# Fitting a minibinder helix to an IS1 family transposase

This site on an IS1 family transposase poses a problem of shape and water. Its helices and loops present mostly aliphatic and aromatic side chains, interspersed with polar groups and exposed backbone. A binder has to cover the nonpolar surface without crowding it, while leaving polar atoms either solvated or paired.

Target sequence: MTLKDDPIVLLGWSCPYCGSPTKLVDDTEIYGRSYGTKCYLCKPCGVWVGCHKNSDKALGRVANKELRQLKHQAHEAFDPIWKDGYLPRTAAYEVLSVAFGLPIEQTHIGMFDEDMCRKVISLSNTILKYIREDG

Starting minibinder, 87 residues: SPHGYKREQQWTLNLNQFLVIAVKYRIENGKIELARLERELAAATKNRALLRRMIAATDRMIRVNKIRLKAQKKRLAAYEAYLAALQ

Every structure and binding outcome described here was computed rather than measured.

In the starting model, the binder's first helix supplied the interface. Binder residues W11, N14 and L15 met the target loop from G85 to P88, while F18 sat between that loop and the target's helices. Binder Q17 and I21 faced target Y130, and binder L19, A22, Y25 and R26 followed the target from V95 to G101.

Each candidate was made from the best design so far, called the reference, and compared with it. Throughout, positions mentioned up to 52 belong to the binder, and those from 81 upward belong to the target.

## 1. Candidate Q17Y

Computationally, the binder carrying Q17Y bound less favorably than the reference. Glutamine had rested against target Y130, and tyrosine did the same without finding another steady partner. Meanwhile, binder F18 lost touch with Y130, and I21 with T126. The ring may have unsettled its neighbors, although the same losses also appeared in candidates that paid no penalty. The replacement was dropped.

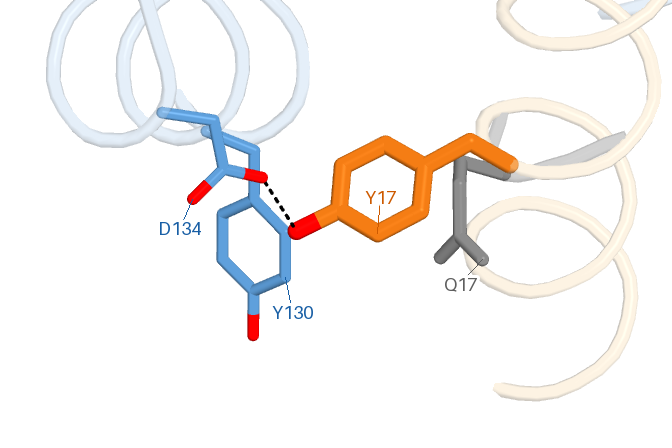
Q17Y is shown beside target Y130 and D134, with the old side chain in gray, the new one in orange and target residues in blue. Each close-up shows one of several predicted models, with close polar atoms joined by dashes; the text counts only contacts that most of the models share.

## 2. Candidate F18W

Our model suggested that F18W severely hindered recognition of the target. Phenylalanine had occupied a hydrophobic pocket lined by target I81, Y86, L87, V95, I127, Y130 and I131. With tryptophan, the binder could not be placed reliably. Both side chains are aromatic, so the likely difficulty was the bulk of the fused rings. F18 stayed.

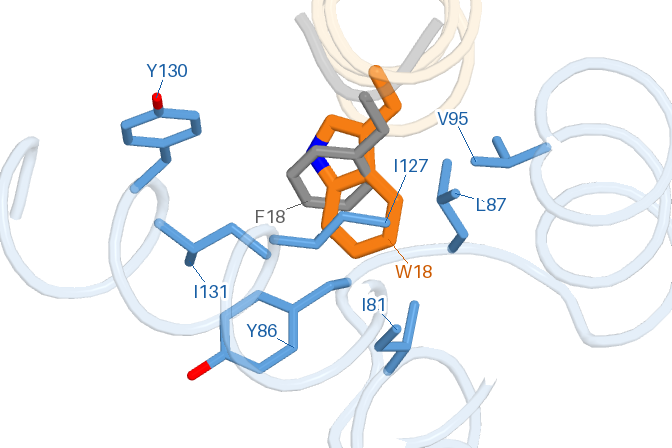
F18W is shown among target I81, Y86, L87, V95, I127, Y130 and I131.

## 3. Candidate F18Y+R26Y

Upon F18Y+R26Y, the complex was predicted to form less readily. Y18 remained in the pocket but no longer reached target I81 or Y86. Farther along the helix, Y26 kept arginine's contacts with A99 and G101 and added F100. Burying a hydroxyl among nonpolar groups at position 18 was a plausible cost, but neither replacement was tried alone, so the blame could not be assigned. Both were discarded.

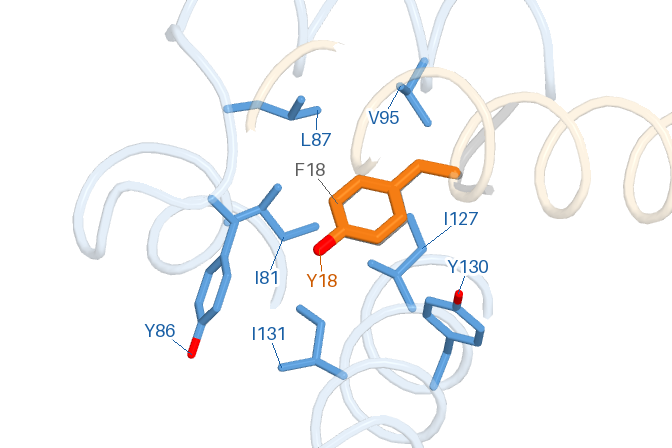
F18Y is shown with the surrounding target residues, including I81, Y86, L87 and V95.

## 4. Candidate V23Y+R52K

The binder was altered by V23Y+R52K, and its predicted grip stayed about as it was. Valine had only grazed target V98, whereas the longer tyrosine lay against it. Position 52, on the second helix, had no lasting contact with the target as either arginine or lysine.

Elsewhere, hydrogen bonds appeared from binder Q17 to Y130 and from Y25 to the backbone of K119, while F18 parted from Y130 and I21 from T126. These gains and losses may have offset each other. The starting design remained the reference.

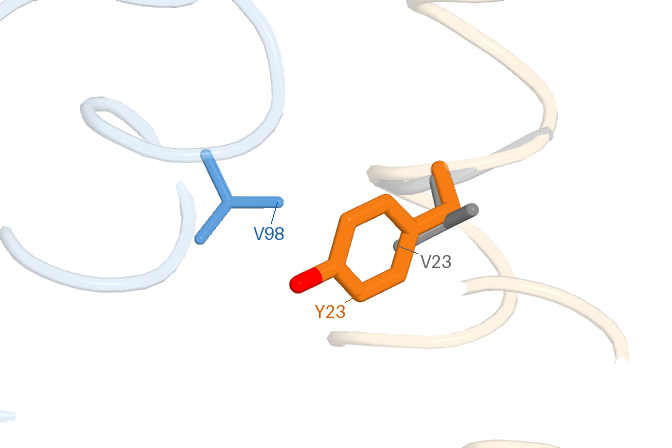
V23Y is shown next to target V98.

## 5. Candidate F18M

The binder carrying F18M was computed to bind comparably to the reference. Methionine retained the pocket's aliphatic partners, target I81, L87, V95, I127 and I131, but gave up Y86 and Y130. Binder Q17 gained contact with I131, while I21 lost T126 and Y25 lost K119. A flexible nonpolar chain could apparently stand in for the ring, suggesting that aromaticity was not essential here. With no advantage to offer, it was not kept.

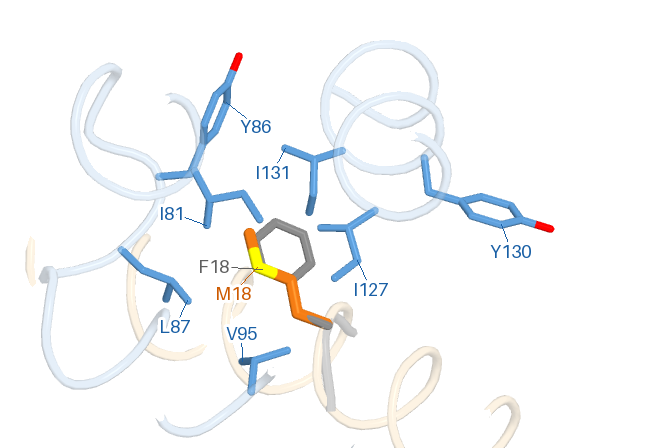
F18M is shown in the target pocket that includes I81, L87, V95, I127 and I131.

## 6. Candidate F18D

Our model suggested that F18D greatly impaired recognition. Phenylalanine's extensive packing gave way to a complex with no dependable arrangement. Aspartate is short and charged, so it probably left the pocket underfilled while requiring a carboxylate to shed its water without compensation. The reference was unchanged.

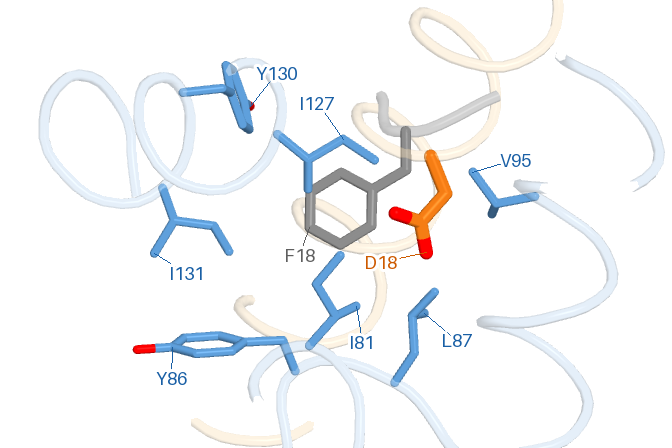
F18D is laid onto the earlier design's pose, among target residues including L87, V95 and I127.

## 7. Candidate N14H

Upon N14H, the modelled complex formed about as readily as before. Histidine preserved asparagine's hydrogen bond to the backbone of target Y86 and added packing against Y86 and I131. Binder F18 lost its contact with Y130, however, and I21 with T126. Both side chains can donate or accept a hydrogen bond, which may explain why they were interchangeable beside this loop. N14 was retained.

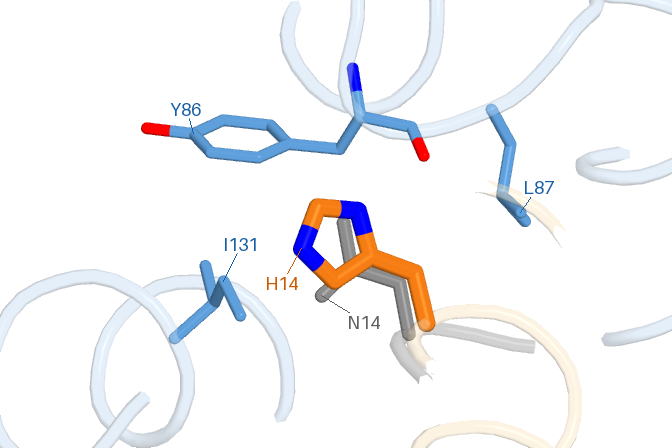
N14H is shown near target Y86, L87 and I131.

## 8. Candidate Y25F

The binder was altered by Y25F, and its predicted grip tightened. Tyrosine had touched target A99, F100, K119 and L123. Phenylalanine exchanged F100 for S122 and kept the others. Although lysine ends in a charge, its methylene chain offers a nonpolar surface, as do alanine and leucine. Removing the hydroxyl may have let the ring settle more comfortably among them. This candidate became the reference.

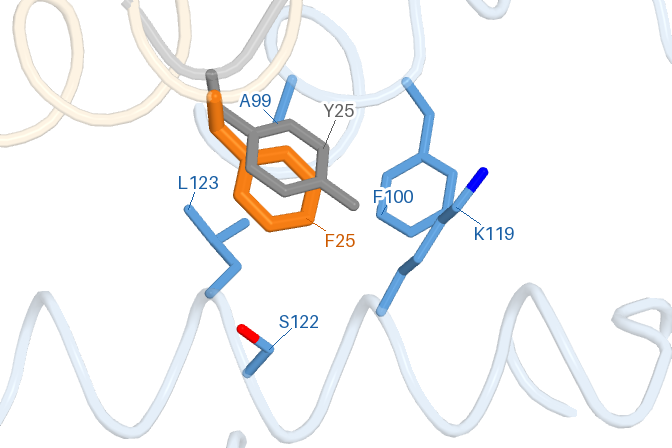
Y25F is shown with target A99, F100, K119, S122 and L123.

## 9. Candidate R26A

Computationally, the binder carrying R26A bound about as well as the new reference. Arginine had formed a hydrogen bond to the backbone of target V98 and leaned on A99 and G101. Alanine touched only A99. The longer side chain's interactions perhaps did little more than repay the cost of immobilizing it and displacing water, so a visible hydrogen bond need not be a valuable one. R26 stayed in place.

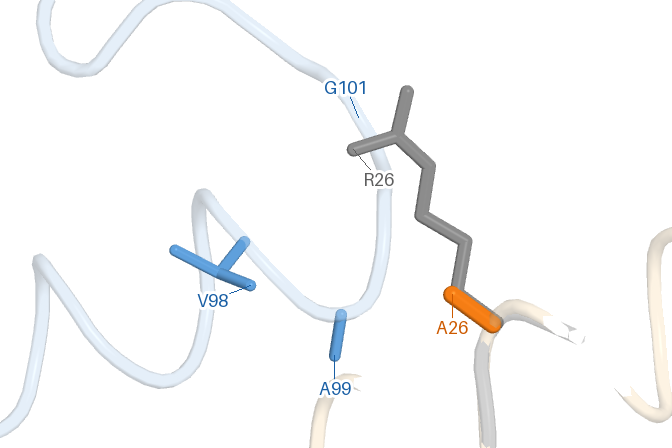
R26A is shown beside target V98, A99 and G101.

## 10. Candidate F18R+F25A

Our model suggested that F18R+F25A sharply hindered recognition, and it gave no trustworthy placement of the binder. One replacement directed a charge at the hydrophobic pocket, while the other removed the ring lying against target K119 and L123. The earlier behavior of position 18 made arginine the stronger suspect, though the two effects could not be separated. Neither was carried forward.

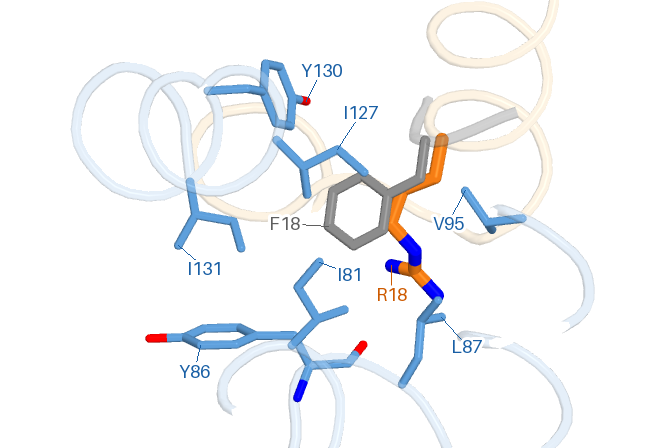
F18R is laid onto the earlier design's pose, with target residues including I81, L87, V95 and I127.

## 11. Candidate W11F+N14E

Upon W11F+N14E, the complex was predicted to form far less readily. F11 still lay against target L87 and P88, but without tryptophan's indole NH it lost the hydrogen bond to the backbone of G85. E14 lost asparagine's bond to the backbone of Y86 and made no persistent contact. Binder F18 also slipped away from I81.

Neither new side chain normally donates a hydrogen bond. Losing the polar attachments to the loop was therefore a likely cause, although each replacement's share was unknown. The pair was rejected.

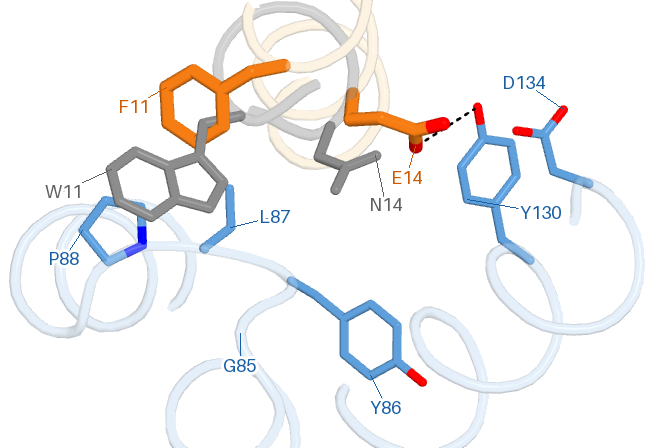
W11F+N14E is shown with target G85, Y86, L87, P88, Y130 and D134.

## 12. Candidate K6T+L15F

The binder was altered by K6T+L15F, and its modelled hold on the target grew firmer. Leucine had reached only target L87, whereas phenylalanine extended to A91, E94 and V95 as well, spanning the loop and the adjoining helix. Binder Q17 also gained a hydrogen bond to Y130.

Position 6, in a binder loop, did not engage the target steadily before or after. The broad ring at 15 was thus the more plausible contributor, but it was not tested alone. Both replacements entered the reference.

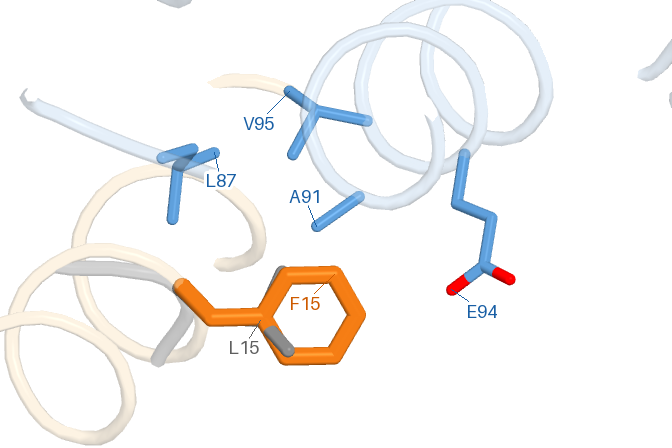
L15F is shown against target L87, A91, E94 and V95.

## 13. Candidate A22M

The binder carrying A22M was computed to bind much less favorably than the reference. Alanine's methyl group had nestled against target V98 and A99, and with methionine no convincing complex emerged. The helices probably approached too closely here to admit a longer side chain, even a flexible hydrophobic one. A22 was kept.

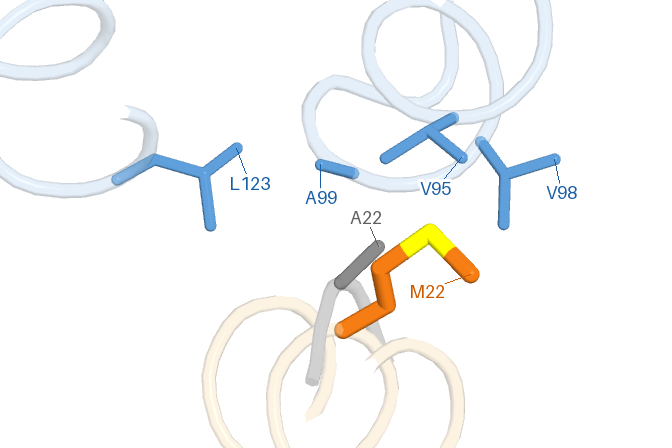
A22M is shown near target V95, V98, A99 and L123.

## 14. Candidate F18I

Our model suggested that F18I hindered recognition. Isoleucine held on to target L87, V95 and I127 but missed I81, Y86, Y130 and I131. New contacts from binder F25 to A99 and F100 did not make up the difference. Set beside methionine, this result implied that hydrophobicity alone was insufficient: a shorter chain, branched close to the backbone, seemed unable to fill the pocket. The replacement was set aside.

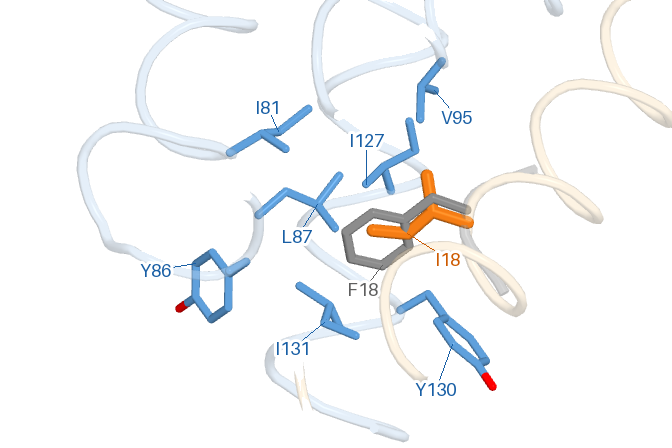
F18I is shown among target I81, Y86, L87, V95, I127, Y130 and I131.

## 15. Candidate F25W

Upon F25W, the modelled complex formed less readily. Tryptophan kept target K119 and L123, lost S122, and added A99 and F100. Around it, binder R26 moved its hydrogen bond from the backbone of V98 to that of F100, A22 lost V98, and Q17 lost its bond to Y130. As with tyrosine, a side chain larger than phenylalanine appeared to fit less well, perhaps by shifting the helix. F25 remained.

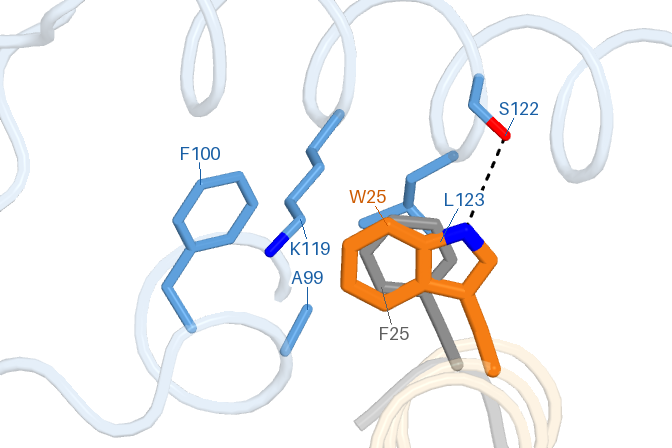
F25W is shown beside target A99, F100, K119, S122 and L123.

## 16. Candidate V23Y

The binder was altered by V23Y alone, and its predicted grip tightened greatly. Tyrosine again turned a glancing approach to target V98 into steady packing, plausibly covering more nonpolar surface. Binder R26 gained contact with F100 but lost its hydrogen bond to the V98 backbone, and F18 lost I81.

In candidate 4, the same replacement had brought no net benefit, but there it came with R52K and without Y25F or K6T+L15F. Its value seemed to depend on the surrounding sequence, in a way the contacts did not explain. This candidate became the reference.

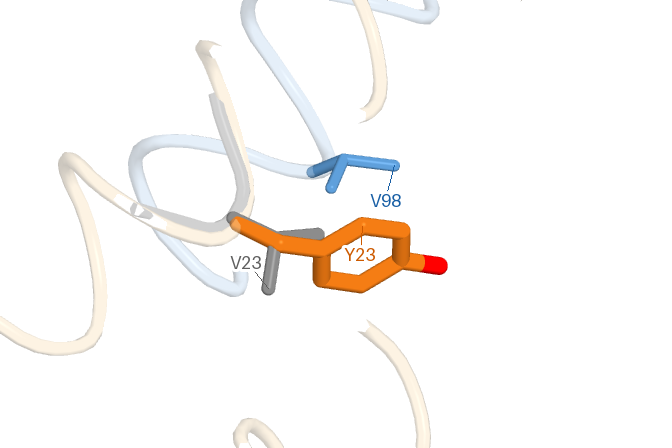
V23Y is shown alongside target V98.

## 17. Candidate F25T

Computationally, the binder carrying F25T bound comparably to the reference. Threonine kept target L123, gave up K119 and S122, and picked up A99. Its methyl group may have provided enough packing, and its hydroxyl was evidently tolerated. Position 25 therefore seemed more sensitive to excess bulk than to the absence of a ring. The reference kept F25.

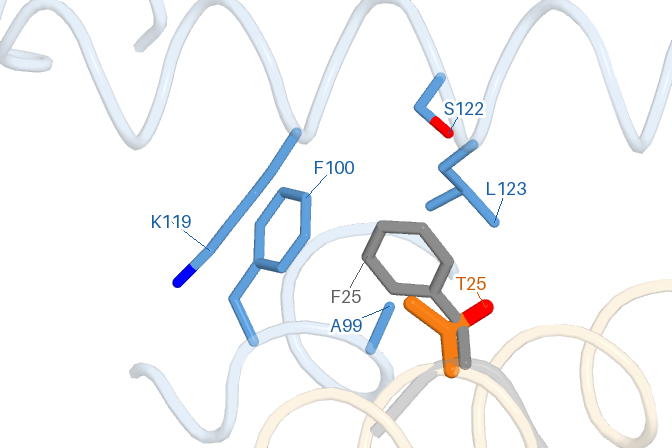
F25T is shown with target A99, F100, K119, S122 and L123.

## What the target wants from a binder

The best design overall was candidate 16, which carried K6T+L15F+V23Y+Y25F. It ranked far above the start in predicted binding, and its interface was modelled with confidence.

Final sequence: SPHGYTREQQWTLNFNQFLVIAYKFRIENGKIELARLERELAAATKNRALLRRMIAATDRMIRVNKIRLKAQKKRLAAYEAYLAALQ

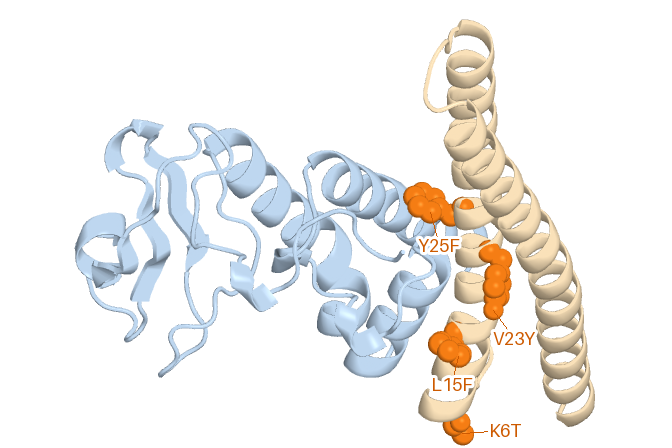
The whole final complex is shown with the target in pale blue, the binder in pale orange and side chains that differ from the start as orange spheres.

The predictions favored a largely hydrophobic helical face with closely matched side-chain sizes. At its center, binder position 18 suited phenylalanine or methionine, and position 22 suited a small alanine against target V98 and A99. On the flanks, they favored tyrosine at 23 over target V98, at least in the later sequence, and phenylalanine at 15, tested only together with K6T. Position 25 did about equally well with phenylalanine or threonine beside target L123. Binder L19 and I21 added nonpolar packing but were never varied.

At the target loop, the predictions favored side chains able to hydrogen-bond to the backbone: tryptophan at 11 and asparagine or histidine at 14. Glutamine was preferred to tyrosine at 17, while arginine at 26 appeared dispensable.

The models argued against charge, short branched chains or oversized rings at 18, a long side chain at 22, rings larger than phenylalanine at 25, and giving up the hydrogen bonds to the target loop.